# Fitting a minibinder to a phosphopantetheine-binding protein

This site on a phosphopantetheine-binding protein from Bacillales mixes greasy side chains with acidic and polar ones. The chemical problem is to cover nonpolar surface while leaving the neighboring charges and backbone groups with either water or a suitable partner.

Target sequence: ALKGDKAGSAVYVAPRNDVETKLVRLWEDVLHQENIGVYDSFFDIGGHSLKAMKVLTLVQRAFQVEVPLSVLFEQQTIAALAVYIEQAEKSSQVVIPKAPTAADYPLSPAQQ

Starting 74-residue minibinder: SGKRKYSEKAAEFFIDAIAELVEKAEEAGDDEELFERLKAILKEIQESPNPREALENLSDEQMAIIDRAAKRYT

Predicted complex (target, then binder):
């Protein structure tokens, strides 16, 4: 009986944003699969160590972010990986300085 | 207890990935310290009576070494 596998792949959920769409394409290409759902576990749909490393290389190249190998083995799904990637993209785009104190800056020339 | 949990299948594949990284580090020969640390991690896992549990209990420093190797060699 394949009850565990059925539970892991019973519900198809299509990609819901650009990041998930790109990830589906990458995974389908590497895994030679169609209709990969965003909640499907990489390791339940034919993924293994060599394919995981290949996918990760492609993901890092496509999104210009660093993704630890451990994230894929812990998170395992496109939906979870997409959240990680979105967070990484926001961090690289935005530098939010700590609120500087007035003592750290020269006084404004328009003190007026 | 460790914070990380892996299914049996994921653990087997992760250990295989670490072994692959050891081979790539040895072949590259570009960072002897990274290679030796990676090899020690793999040995610890493979020599454990419960390799999955050993993998789950790796320290954050050991996991960072694995991730650094993955970035360099993949």
């Amino acid at each position: 009986a394949l009850k565990g596998d059925k539970a892991g792949s019973a519900v198809y959920v299509a990609p819901r944003n650009d990041v998930e769409t790109k990830l589906v394409r990458l995974w389908e290409d590497v895994l030679h699969q169609e209709n990969i759902g965003v909640y499907d576990s990489f390791f339940d749909i034919g993924g293994h160590s060599l394919k995981a490393m290949k996918v990760l290389t492609l993901v890092q190249r496509a999104f210009q972010v660093e993704v630890p190998l451990s994230v894929l083995f812990e998170q395992q799904t496109i939906a979870a990986l997409a959240v990680y990637i979105e967070q990484a993209e926001k961090s690289s785009q935005v530098v939010i300085p700590k609120a500087p104190t007035a003592a750290d800056y020269p006084l404004s020339p328009a003190q007026q | 207890s460790g914070k990380r949990k892996y299914s049996e299948k994921a653990a087997e594949f992760f250990i295989d990935a670490i072994a692959e990284l050891v081979e790539k580090a040895e072949e590259a020969g570009d960072d002897e310290e990274l290679f030796e640390r990676l090899k020690a991690i793999l040995k610890e896992i493979q020599e454990s009576p419960n390799p999955r549990e050993a993998l789950e209990n790796l320290s954050d420093e050991q996991m960072a070494i694995i991730d650094r190797a993955a970035k360099r060699y993949t």

The binder lays helix 1 across target Phe43, Leu50, Met53, Leu69 and Phe73, with further contacts from helix 4 and both terminal loops. Each mutant is built on the working design, meaning the best so far, and compared with it. All structures and binding effects here are computed, and would need confirming by experiment.

## 1. T74A

T74A is worth a look, because it leaves predicted binding about where it was. The binder's last residue touches target Met53 as either threonine or alanine, so the hydroxyl and extra methyl seem dispensable. Thr74 stays.

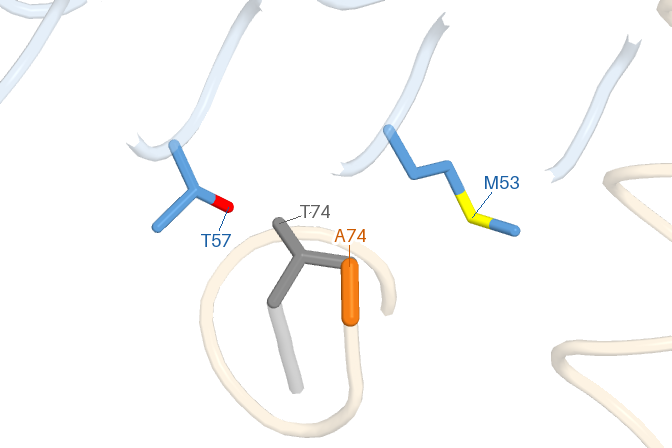
T74A, with the old side chain gray, the new one orange, and target Met53 and Thr57 blue. Only one of the repeated predictions is pictured each time, with dashes for its possible hydrogen bonds; some don't hold up in repeat predictions, and the text doesn't count them.

## 2. F14Y

According to the prediction, the F14Y mutant binds much like the working design. Either ring, projecting from helix 1, lies against target Leu69, Ser70 and Phe73. The added hydroxyl brings no evident benefit in this background, and Phe14 stays.

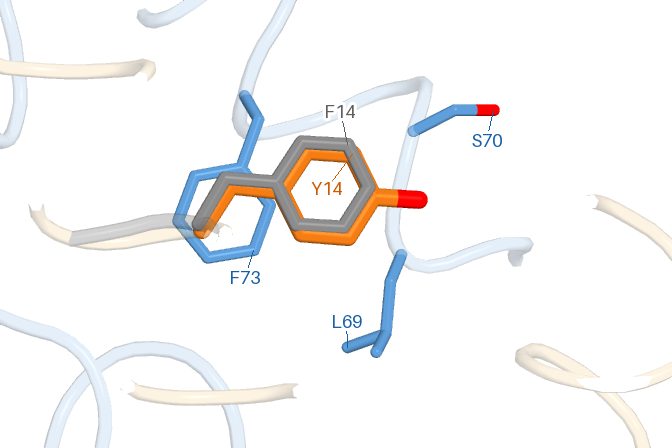
F14Y with target Leu69, Ser70 and Phe73.

## 3. F14V

The binder bearing F14V is expected to engage the target less tightly than the working design. It cannot be placed reliably, but short, branched valine probably fails to span target Leu69, Ser70 and Phe73 as the ring does.

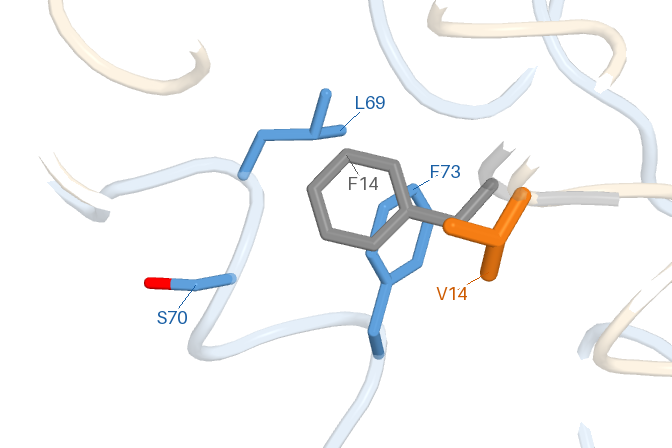
F14V with target Leu69, Ser70 and Phe73.

## 4. Y6S

Against the target, the Y6S form is predicted to perform far worse than the working design. Tyr6, in the binder's N-terminal loop, rests against target Phe73 and Glu74. No trustworthy complex emerges with serine, which is presumably too small to cover that surface.

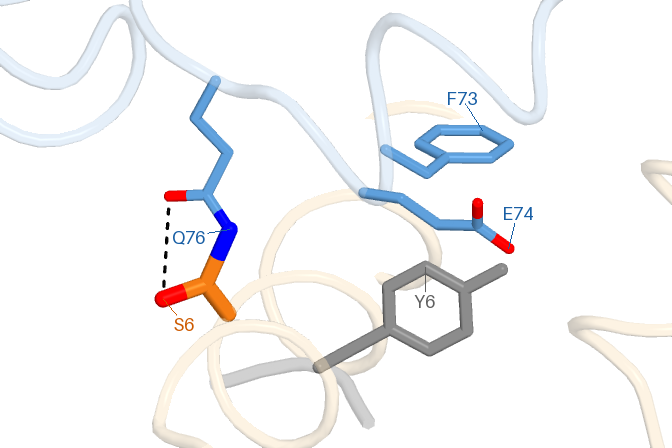
Y6S with target Phe73, Glu74 and Gln76.

## 5. S7Y

With S7Y, computed binding is severely impaired. The original loop serine only grazes target Gln76, and the mutant's placement is uncertain. A light contact need not mean spare room: tyrosine may crowd the target or distort the loop.

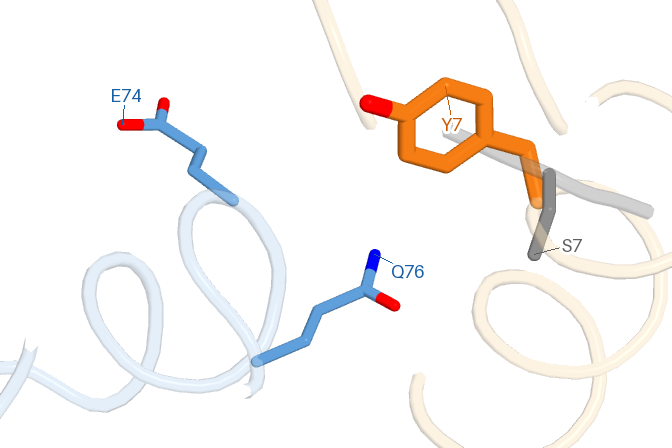
S7Y with target Glu74 and Gln76.

## 6. F13G

If F13G goes ahead, the working design is expected to remain the better binder. Phe13 on helix 1 meets target Phe43 and His48. The mutant gives no dependable model, but glycine removes the entire side chain and may also loosen the helix.

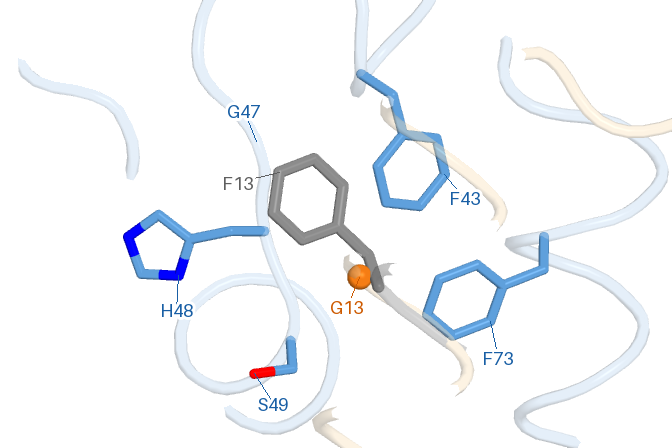
F13G with target Phe43, Gly47, His48, Ser49 and Phe73.

## 7. E20Y

E20Y deserves a look, because it improves predicted binding. Glutamate on helix 1 touches target Leu50, whereas tyrosine reaches both Leu50 and Met53. A ring probably suits these greasy neighbors better than a carboxylate, which is costly to withdraw from water. E20Y enters the working design.

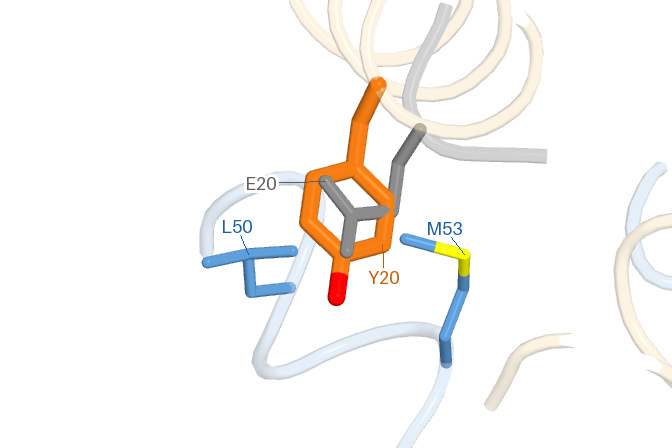
E20Y with target Leu50 and Met53.

## 8. T74A

By the prediction, T74A on the Tyr20 background binds about as well as the working design. Alanine keeps the contact with target Met53. Elsewhere, binder Lys9 gains a hydrogen bond to the backbone of target Phe43, without evident benefit. Thr74 stays.

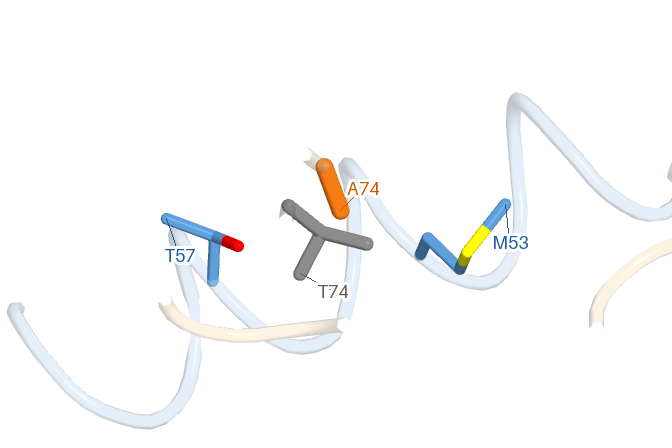
T74A with target Met53 and Thr57.

## 9. A17Q

The binder carrying A17Q is predicted to hold the target far less tightly than the working design. Ala17 sits on the contact face of helix 1, against target Met53. With no reliable structure to inspect, I suspect that glutamine is too long and polar for the space.

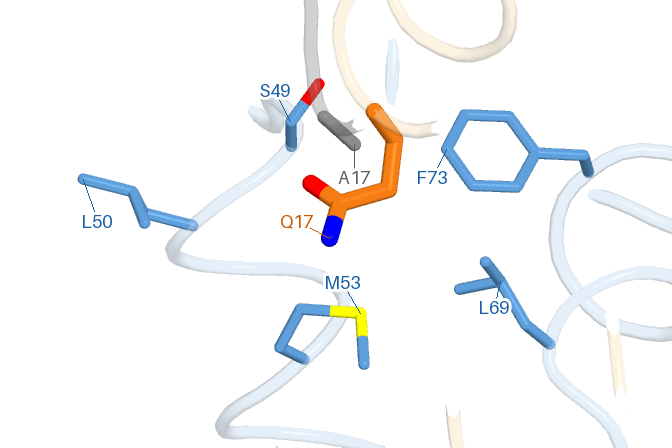
A17Q with target Ser49, Leu50, Met53, Leu69 and Phe73.

## 10. Y6L

The Y6L form performs worse than the working design in modelled binding. Leucine keeps target Phe73 but loses Glu74. Other contacts shift too: binder Phe14, for example, gains target Phe43 and loses Ser70. Together with Y6S, this suggests that the position needs tyrosine's reach or flat ring as well as hydrophobicity.

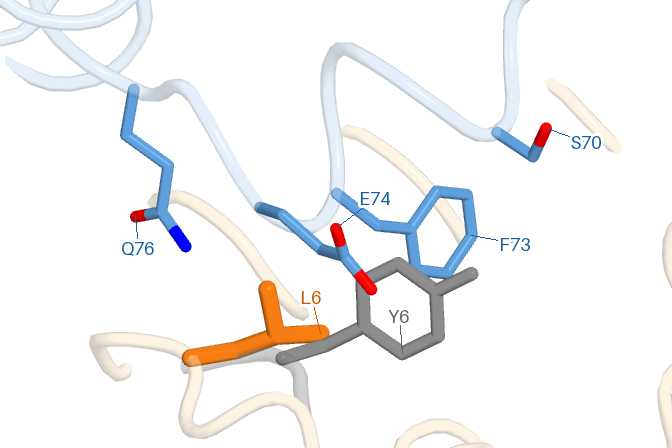
Y6L with target Ser70, Phe73, Glu74 and Gln76.

## 11. F14Y

With F14Y, now alongside Tyr20, predicted binding is greatly improved. The ring still covers target Leu69, Ser70 and Phe73, and tyrosine adds a hydrogen bond to the Ser70 backbone. Binder Lys9 also gains its bond to the target Phe43 backbone.

The hydroxyl may help seat helix 1. Since the same mutation is neutral in mutant 2, its value appears to depend on Tyr20, though the contacts do not show how. F14Y is carried forward.

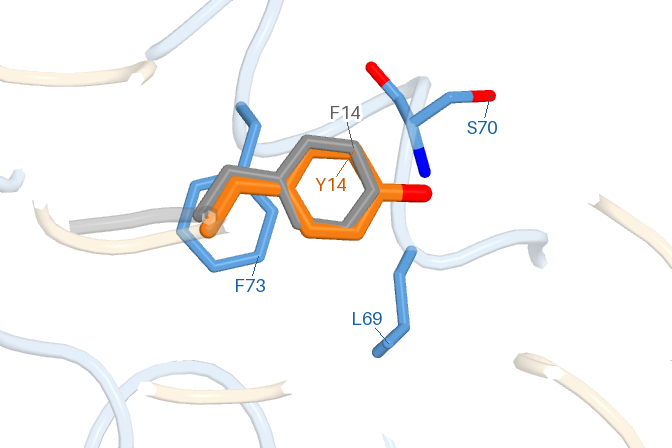
F14Y with target Leu69, Ser70 and Phe73.

## 12. K71R

If K71R is made, the working design is predicted to be outperformed. Lysine on helix 4 forms a salt bridge with target Glu66, while arginine, also positive, only brushes it. These contacts do not explain the gain. K71R joins the working design.

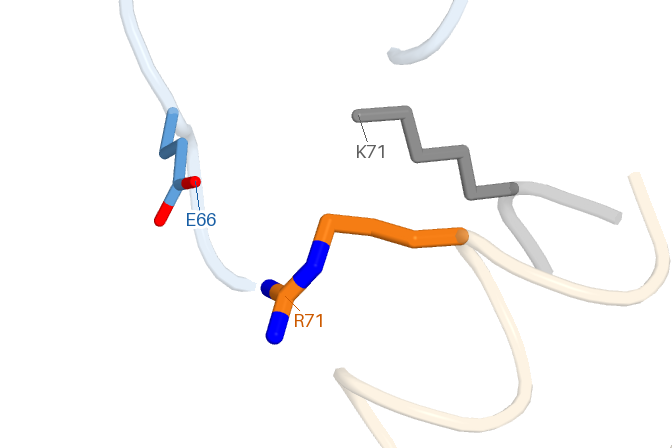
K71R with target Glu66.

## 13. K9M

K9M merits a look, because it sharply impairs computed binding. Lys9 on helix 1 lies against target Phe43, hydrogen-bonds to its backbone and pairs with target Asp44. Methionine preserves only the nonpolar contact. Losing the amine is the likely cost, and a new salt bridge from binder Arg71 to target Glu66 does not compensate.

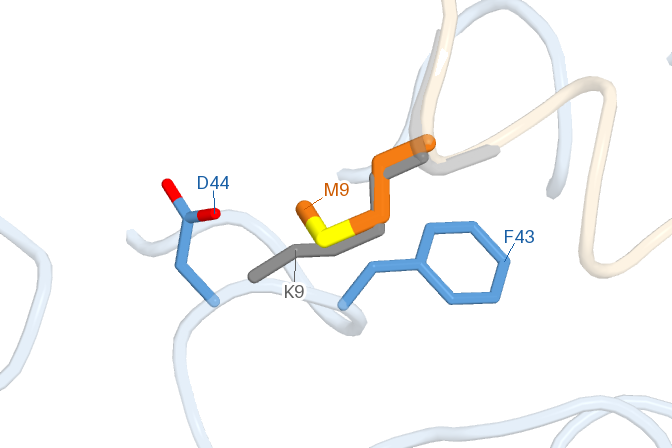
K9M with target Phe43 and Asp44.

## 14. A10Q

According to the prediction, the A10Q mutant binds far worse than the working design. Glutamine on helix 1 retains alanine's contact with target Phe43 and adds a hydrogen bond to the target Phe73 backbone. However, binder Lys5 and Ser7 lose their hydrogen bonds to target Glu74 and Gln76, respectively. The larger side chain may push the N-terminal loop aside.

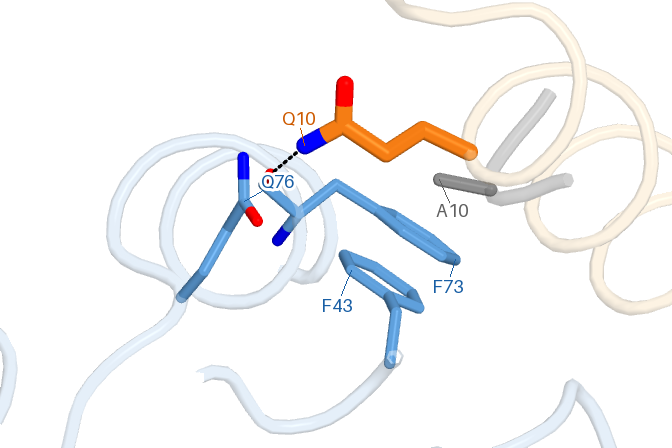
A10Q with target Phe43, Phe73 and Gln76.

## 15. I66V

The binder bearing I66V is expected to engage the target about as tightly as the working design. Either side chain on helix 4 makes only glancing contact with target Leu69, so one carbon probably matters little. Ile66 stays.

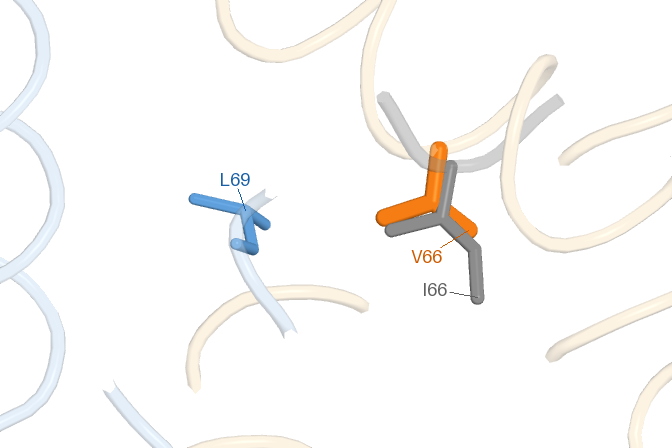
I66V with target Leu69.

## 16. Y14Q

Against the target, the Y14Q form is predicted to fare far worse than the working design, and its bound arrangement is unresolved. Glutamine can hydrogen-bond, but offers no broad ring to target Leu69, Ser70 and Phe73. Read with F14V, this points to a need for an aromatic side chain.

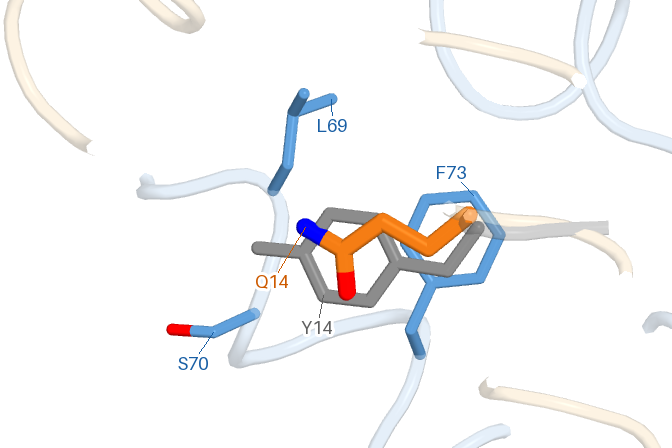
Y14Q with target Leu69, Ser70 and Phe73.

## What this target wants from a binder

The best design combines E20Y, F14Y and K71R. It is predicted to bind far better than the start, and its interface is modelled with confidence.

Final sequence: SGKRKYSEKAAEFYIDAIAYLVEKAEEAGDDEELFERLKAILKEIQESPNPREALENLSDEQMAIIDRAARRYT

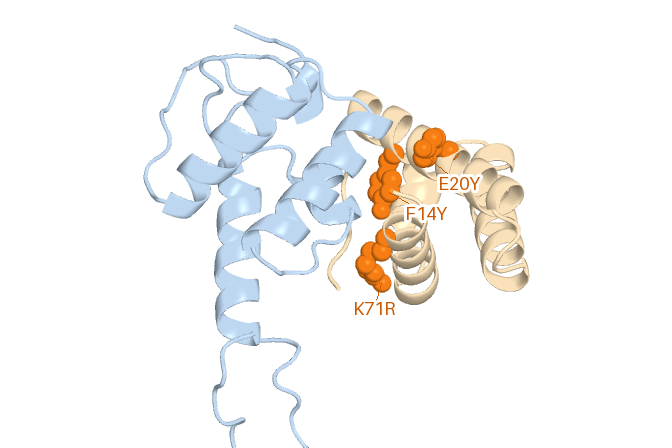
The final complex, with the target pale blue, the binder pale orange, and side chains that differ from the start as orange spheres.

The predictions favor an aromatic binder face: Tyr6 against target Phe73 and Glu74, Phe13 against target Phe43 and His48, Tyr14 across target Leu69, Ser70 and Phe73, and Tyr20 over target Leu50 and Met53. Tyrosine beats phenylalanine at position 14 only with Tyr20 present. Its hydrogen bond to target Ser70 is absent from the final model, so that bond is an uncertain explanation.

Among the binder's charged residues, they favor Lys9, which reaches target Asp44 and the Phe43 backbone, and, for unclear reasons, arginine over lysine at 71. Binder Asp67 hydrogen-bonds to the target Leu69 backbone but is untested, while positions 66 and 74 tolerate modest trimming.

The predictions argue against replacing the binder's rings at 6, 13 and 14 with nonaromatic residues, removing the charge at 9, or adding bulk at Ser7, Ala10 and Ala17. Small side chains there probably let the neighboring rings sit close to the target.